Mutating a nanobody against a type VI secretion lipoprotein

The target is a VC_A0113 family type VI secretion lipoprotein from Methylococcaceae: MKRSRFVPVLSFVLLQACGSAPPAPPAPVPEPPTVVNLKISSAANLNADAIGAGAPVMLRIYQLRETSAFNSADFFSLFDKDQATLSAEMARKQELLIKPNDHLSLSLQLEPDIKTLGIFAAFRLLDNAQWRAMLPVTAHQTQTAEIKLQGNTVRVEPLQPGINKP

The starting nanobody, numbered sequentially like the target: EVQLQASGGGLVQPGGSLRLSCAASGITSGYTRRSWYRQAPGKQREVVATILGRGFTYYQDSVEGRFTISRDMAKNTVYLQMNSLKPEDTAVYFCNADAISEPVVEYWGQGTQVTVSS

The predicted pose of the binder on its target:
Amino acid sequence: MKRSRFVPVLSFVLLQACGSAPPAPPAPVPEPPTVVNLKISSAANLNADAIGAGAPVMLRIYQLRETSAFNSADFFSLFDKDQATLSAEMARKQELLIKPNDHLSLSLQLEPDIKTLGIFAAFRLLDNAQWRAMLPVTAHQTQTAEIKLQGNTVRVEPLQPGINKP
Amino acid sequence: EVQLQASGGGLVQPGGSLRLSCAASGITSGYTRRSWYRQAPGKQREVVATILGRGFTYYQDSVEGRFTISRDMAKNTVYLQMNSLKPEDTAVYFCNADAISEPVVEYWGQGTQVTVSS
């Protein structure tokens, strides 16, 4: 009883019984992290301003547990009130300024319950705009995808594993 | 009728400051994008600063760090604080508003002159 205070590893004492100890059970193999590598590029005609010149656009990348609120939201609900609109579906967001003729890379380590990246671009002109896109996420894998912005359109395309960058 | 009224221009020495204002009236929908453009003599009109929604902003490279766009939602007014003014900032400044609606509608204010000279 007095030795329990001097041996903070009481499980230690149990393992020190006489004779050969059996082999320790194998350590649990840690699951790989969930990683998405994003290559983001934009065209010269991105988000044309009031005089027709390409202009920067705000890009948001939502880490989503579910997609129904994201898919049903209108532009204003995402733009102005995304926290309330997405509620528990959104775990995190990134906000980026994307300029015309831009190239950048972003690596995201995601919690395993993230099912989708929701992509939102705040284009100036919404008529015929493609301001929303989604990328499915596979837990415990490393994925690469491209986000391409041109005109009033955002697209996302997964890249195949093991292939050099496109 | 939607009207944008720009004011606050003037003559200032290099290194000085000016604050432009753009009051809007007649707007009945949420304007989420407000911008300042400028046009120097013999040059194309160009965007200077933009504010989206609650405060996402971007600036032309040549003014970043010197100019600040802001909005007062209650007054429906947008400001451009211009510090450390340079002669190349001399231009007519225009405010612009984009209504995010269908169809998307844009409005322009009258210009206000900013002159930076010694």

All structures and binding outcomes here come from computed predictions rather than measurements.

The first variant is E106K, in the binder's CDR3, where the glutamate forms a salt bridge with target R124. The mutation is predicted to be strongly detrimental. No reliable pose emerges, probably because an attraction to the arginine becomes a repulsion.

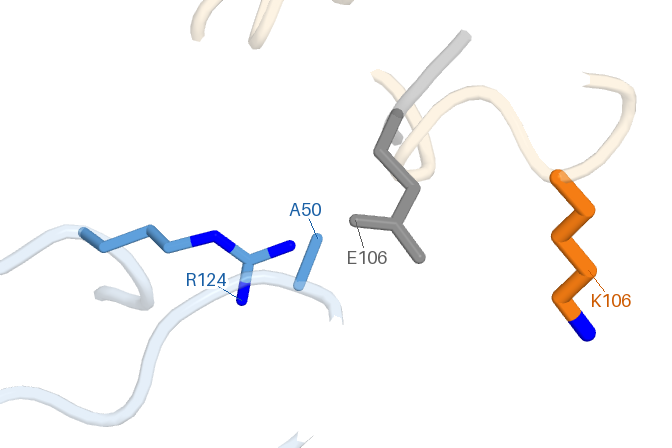
E106K overlaid on the earlier pose near target A50 and R124, with the old side chain gray, the new one orange and target residues blue. These views use one predicted model apiece and draw its polar contacts as dashes; the discussion ignores those that don't recur across predictions.

R33Y changes a CDR1 arginine that lies against target R124 and hydrogen bonds to the backbone of A122. This binder should bind more avidly, and it becomes the template. Tyrosine keeps both contacts and adds a hydrogen bond to target N47, while the pose shifts and binder E106 loses its salt bridge. Removing a positive charge beside R124 may help.

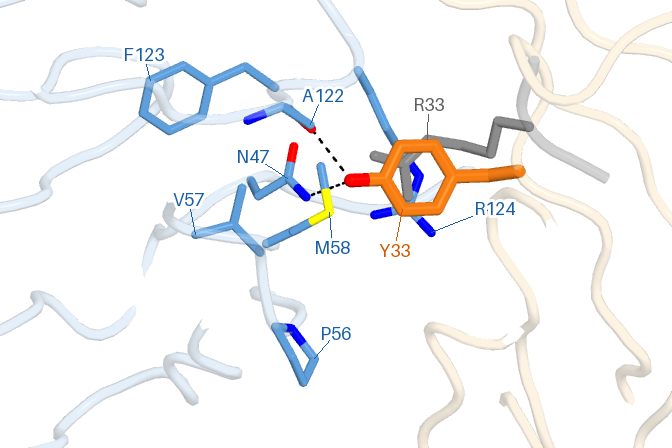
R33Y with target N47, A122 and R124.

T50Y and V104F come together. In CDR2, T50 grazes target R124, while V104 in CDR3 rests on R124 and L125. The pair leaves a much weaker predicted binder, with no dependable pose. Either ring could be crowding R124.

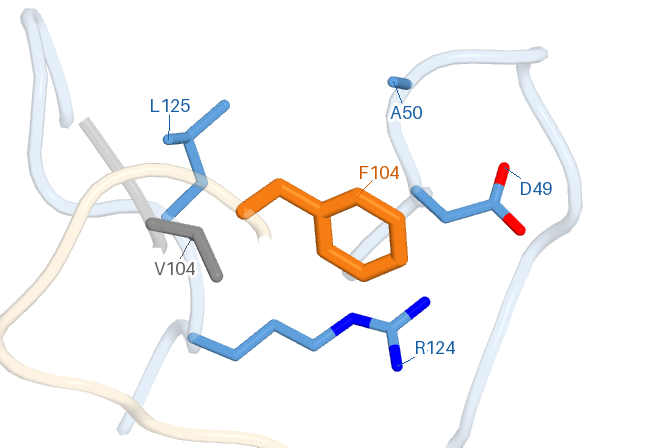
V104F with target R124 and L125.

L52F and F56L swap two CDR2 side chains. L52 touches target F79, and F56 covers target V57, M58 and L97. The computed verdict is sharply reduced binding. Both new residues still make contact, but the binder's hydrogen bonds to target N47 and R124 disappear. Shape seems to matter here as well as hydrophobicity.

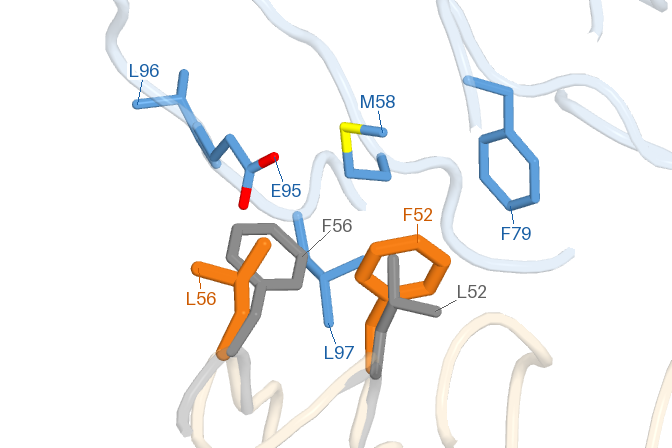
L52F and F56L near target M58, F79 and L97, with the old binder overlaid on the new pose.

I100V trims a CDR3 residue nestled among target F75, F76, R124 and L126. The modelled interface is far less stable, and the binder finds no convincing placement. One lost carbon may leave this largely hydrophobic pocket underfilled.

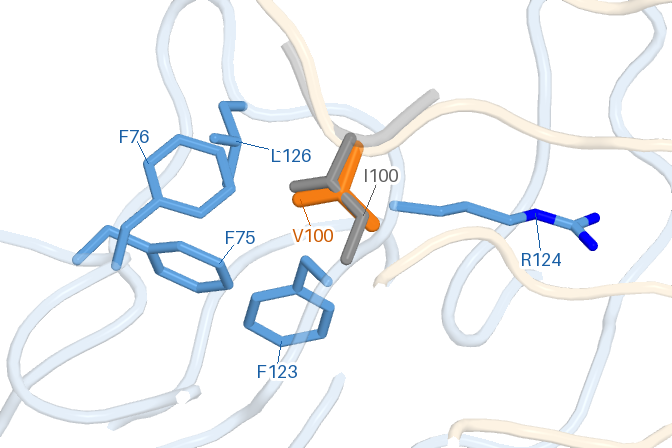
I100V with target F75, F76, R124 and L126.

G30L adds a side chain in CDR1, where glycine only brushes target F79. The predicted call is a gain, and the template takes on L30. Leucine touches target F79 and D80 only lightly, so the contacts offer little explanation.

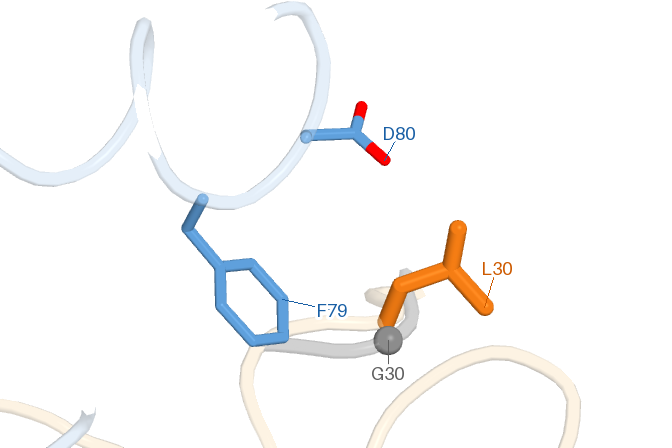
G30L with target F79 and D80.

The next variant combines Y58L and I100Y. In CDR2, Y58 lies on target P56 and L97 and hydrogen bonds to R124, while I100 fills the pocket by target F75 and F76. The combination scores as highly detrimental in the prediction, without a credible pose. The missing hydroxyl at 58, the extra bulk at 100, or both could be responsible.

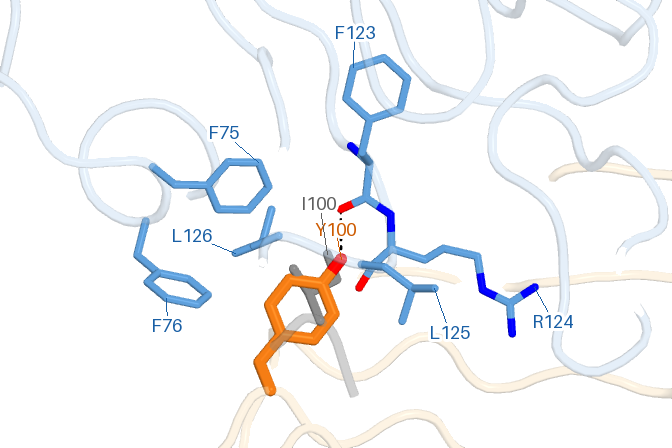
I100Y with target F75, F76, R124 and L126.

Y58I replaces the same tyrosine, accompanied by V104R at the valine on target R124 and L125. This binder is expected to bind less avidly than the template. I58 keeps the packing on target P56 and L97 but cannot hydrogen bond to R124, which may be part of the cost. Binder R104 trades its packing for a hydrogen bond to the backbone of target A48.

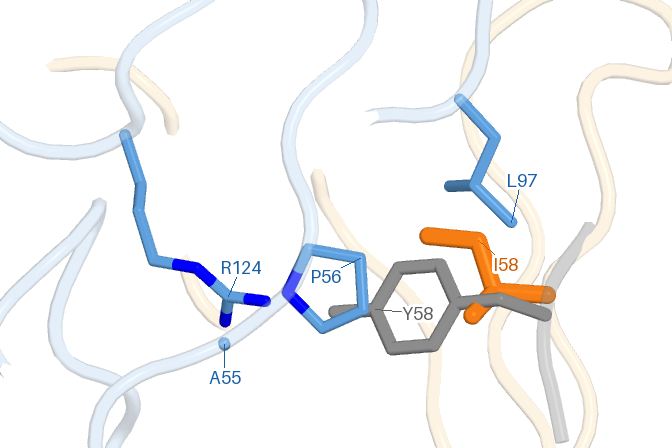
Y58I with target P56, L97 and R124.

L30W enlarges the leucine skimming target F79 and D80, and F56S removes the ring spread across target V57, M58 and E95 through L97. Together they leave a far weaker binder in the model, with no trustworthy pose. Serine could hardly cover that surface, though the tryptophan may also interfere.

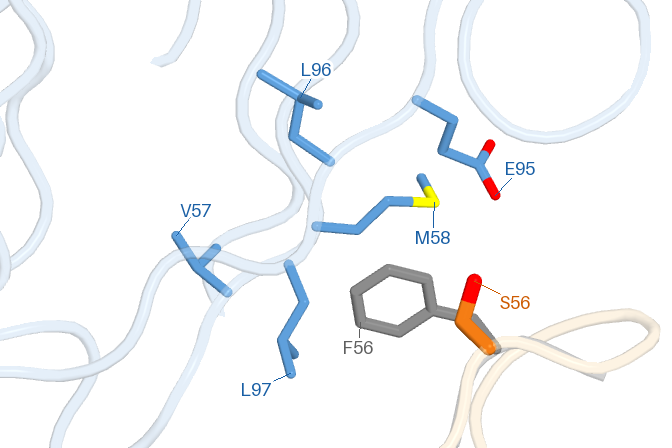
F56S overlaid on the earlier pose near target M58, E95 and L97.

F56A removes the same ring, this time with E102D, which shortens a CDR3 glutamate touching target L126 and the like-charged D127. The predicted verdict is greatly reduced binding. Alanine scarcely reaches target E95 and L97, while aspartate keeps the old contacts and the repulsion. Lost packing at 56 is the likelier cause, although it is not tested separately.

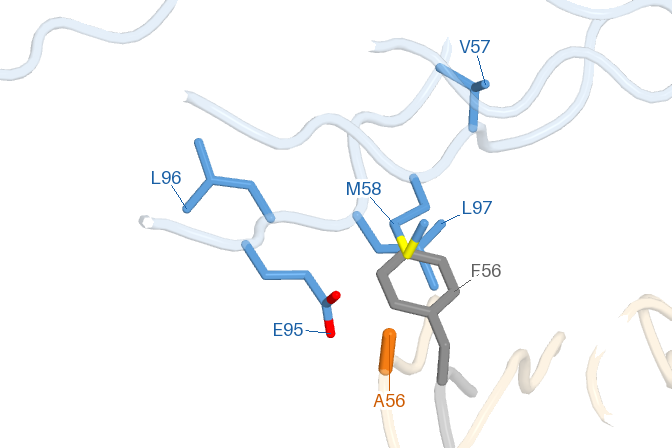
F56A with target M58, E95 and L97.

Y31R replaces a CDR1 tyrosine lying against target F76, F79 and D80. The resulting interface is predicted to be much less stable. Arginine keeps both phenylalanine contacts and forms a salt bridge with D80, but binder Y33 loses its bond to target N47, and binder E106 approaches the like-charged target D49. These changes may outweigh the new bridge.

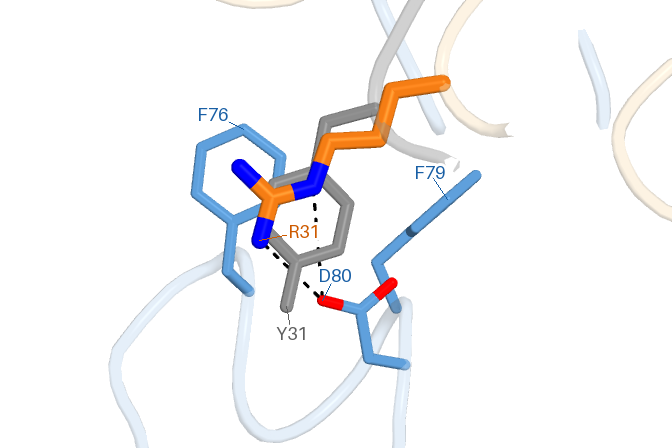
Y31R with target F76, F79 and D80.

Y58I now comes alone, replacing the tyrosine that touches target P56, L97 and R124. The computed call is a large loss, with no reliable pose. This template seems to depend on the tyrosine, and V104R apparently softened the loss earlier.

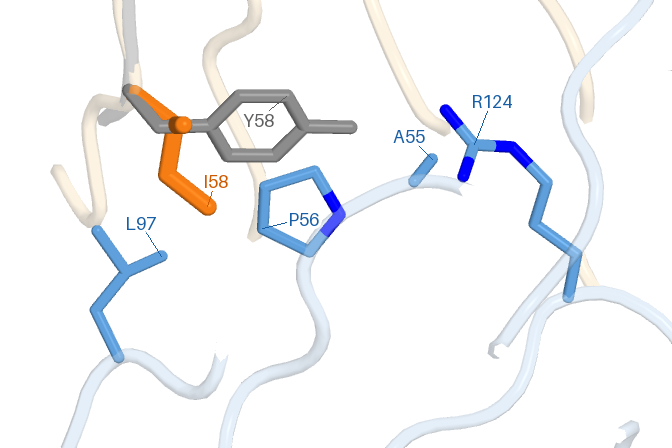
Y58I overlaid on the earlier pose near target P56, L97 and R124.

Y33M replaces the tyrosine that rests on target R124 and hydrogen bonds to N47 and the A122 backbone. The model rates it as severely detrimental and cannot place the binder with confidence. Methionine lacks the hydrogen bond donors of both tyrosine and the original arginine, which may explain the result.

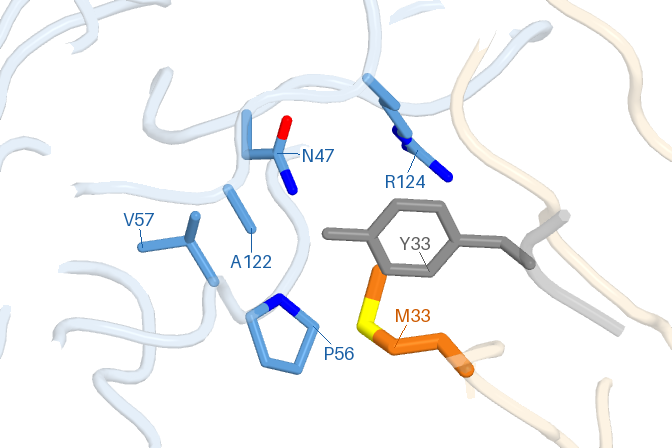
Y33M with target N47, A122 and R124.

Y31R returns alongside Y58P, replacing the tyrosine by target F76, F79 and D80 and the one by target P56, L97 and R124. This binder should bind far more avidly, and both mutations enter the template. R31 again pairs with D80, and P58 touches only L97. The pose shifts, with binder Y33 reaching target V57 and the M58 backbone, and framework V47 meeting target K99. Since Y31R alone fares badly, proline may allow a fit that suits the arginine, but Y58P is never tried alone.

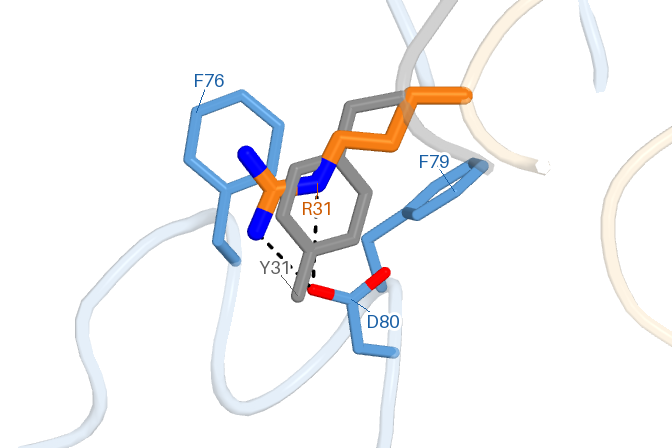
Y31R with target F76, F79 and D80.

L52I reshapes the leucine that now touches target M58 and F79. It leaves a much weaker predicted binder. Isoleucine keeps only F79, and the pose moves, pulling binder Y33 away from target V57 and M58. Branching closer to the backbone probably fits poorly here.

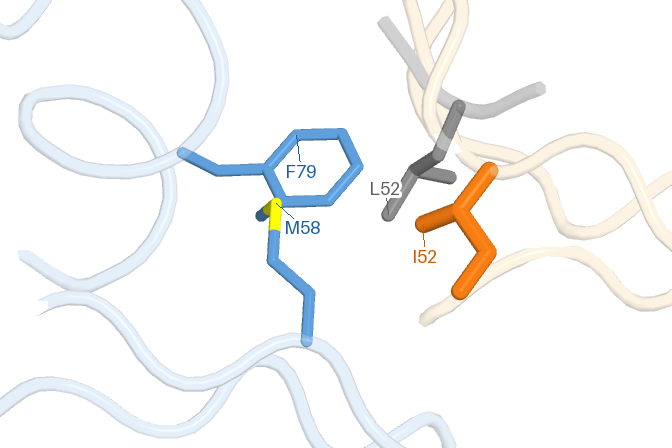
L52I with target M58 and F79.

The same L52I is paired with P58D, at the proline on target L97. The modelled verdict is heavily reduced binding. Isoleucine reaches both target M58 and F79 this time, and aspartate gains a salt bridge with target K99, which binder V47 no longer touches. The contacts do not readily explain the drop, but the bridge evidently fails to rescue L52I.

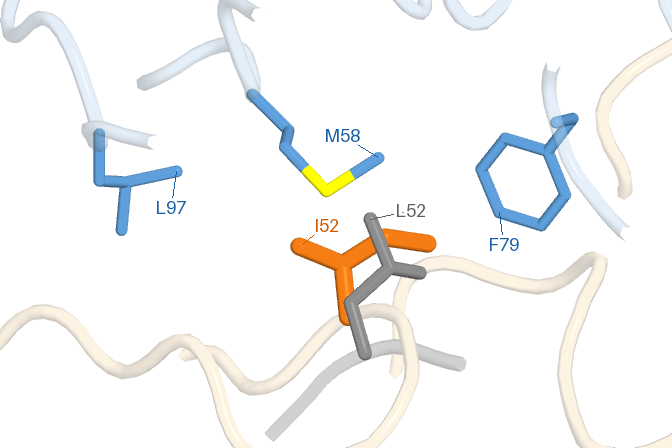
L52I with target M58, F79 and L97.

Y33W enlarges the ring that touches target V57 and hydrogen bonds to the backbones of M58 and A122. The interface is expected to be far less stable. The pose shifts, and tryptophan rests on target R124 with neither hydrogen bond. The site probably needs tyrosine's size and hydroxyl.

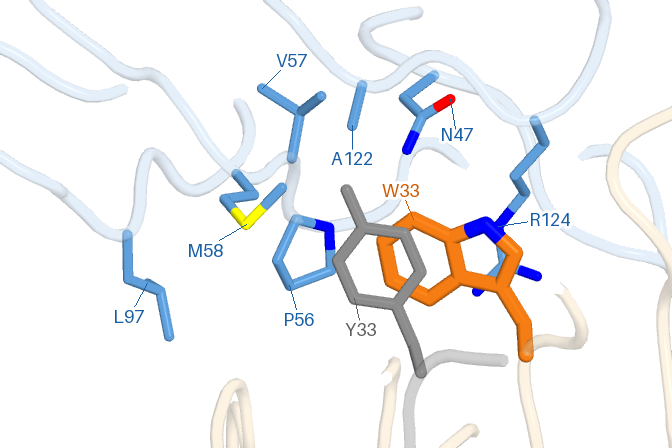
Y33W with target V57, M58, A122 and R124.

The best design carries G30L, Y31R, R33Y and Y58P, and is predicted to bind far better than the start, with a confidently modelled interface: EVQLQASGGGLVQPGGSLRLSCAASGITSLRTYRSWYRQAPGKQREVVATILGRGFTPYQDSVEGRFTISRDMAKNTVYLQMNSLKPEDTAVYFCNADAISEPVVEYWGQGTQVTVSS

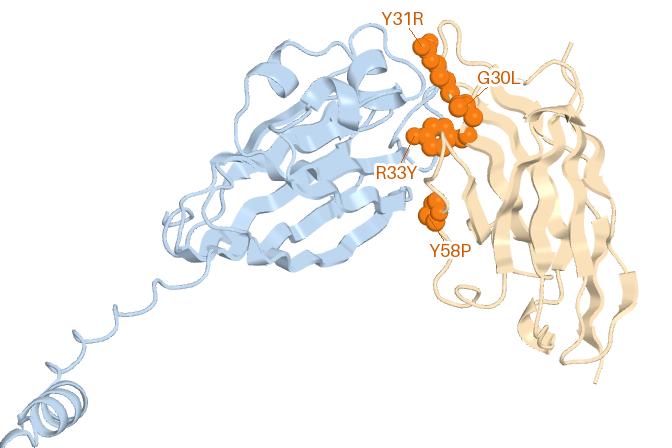
The final complex, with the target pale blue, the binder pale orange and the mutated side chains as orange spheres.

The predictions favor closely fitted hydrophobic side chains on two target patches. Binder I100 fills the pocket around F75, F76, F79 and L126, while binder L52 and F56 cover the surface running from F79 across M58 to L97. Binder position 33 does best with tyrosine, which hydrogen bonds to the target backbone. Target R124 is met by the binder's acidic D98 and E106, with V104 packed alongside. Leucine is preferred over glycine at binder position 30, and arginine at 31, facing target D80, pays off only together with proline at 58.

The predictions argue against a positive charge at binder position 106, reshaping L52 or I100, and replacing Y33. Every variant that shrinks F56 also loses, though each carries a second mutation. A new salt bridge is not enough to justify a change, since its predicted value depends on how the rest of the binder sits.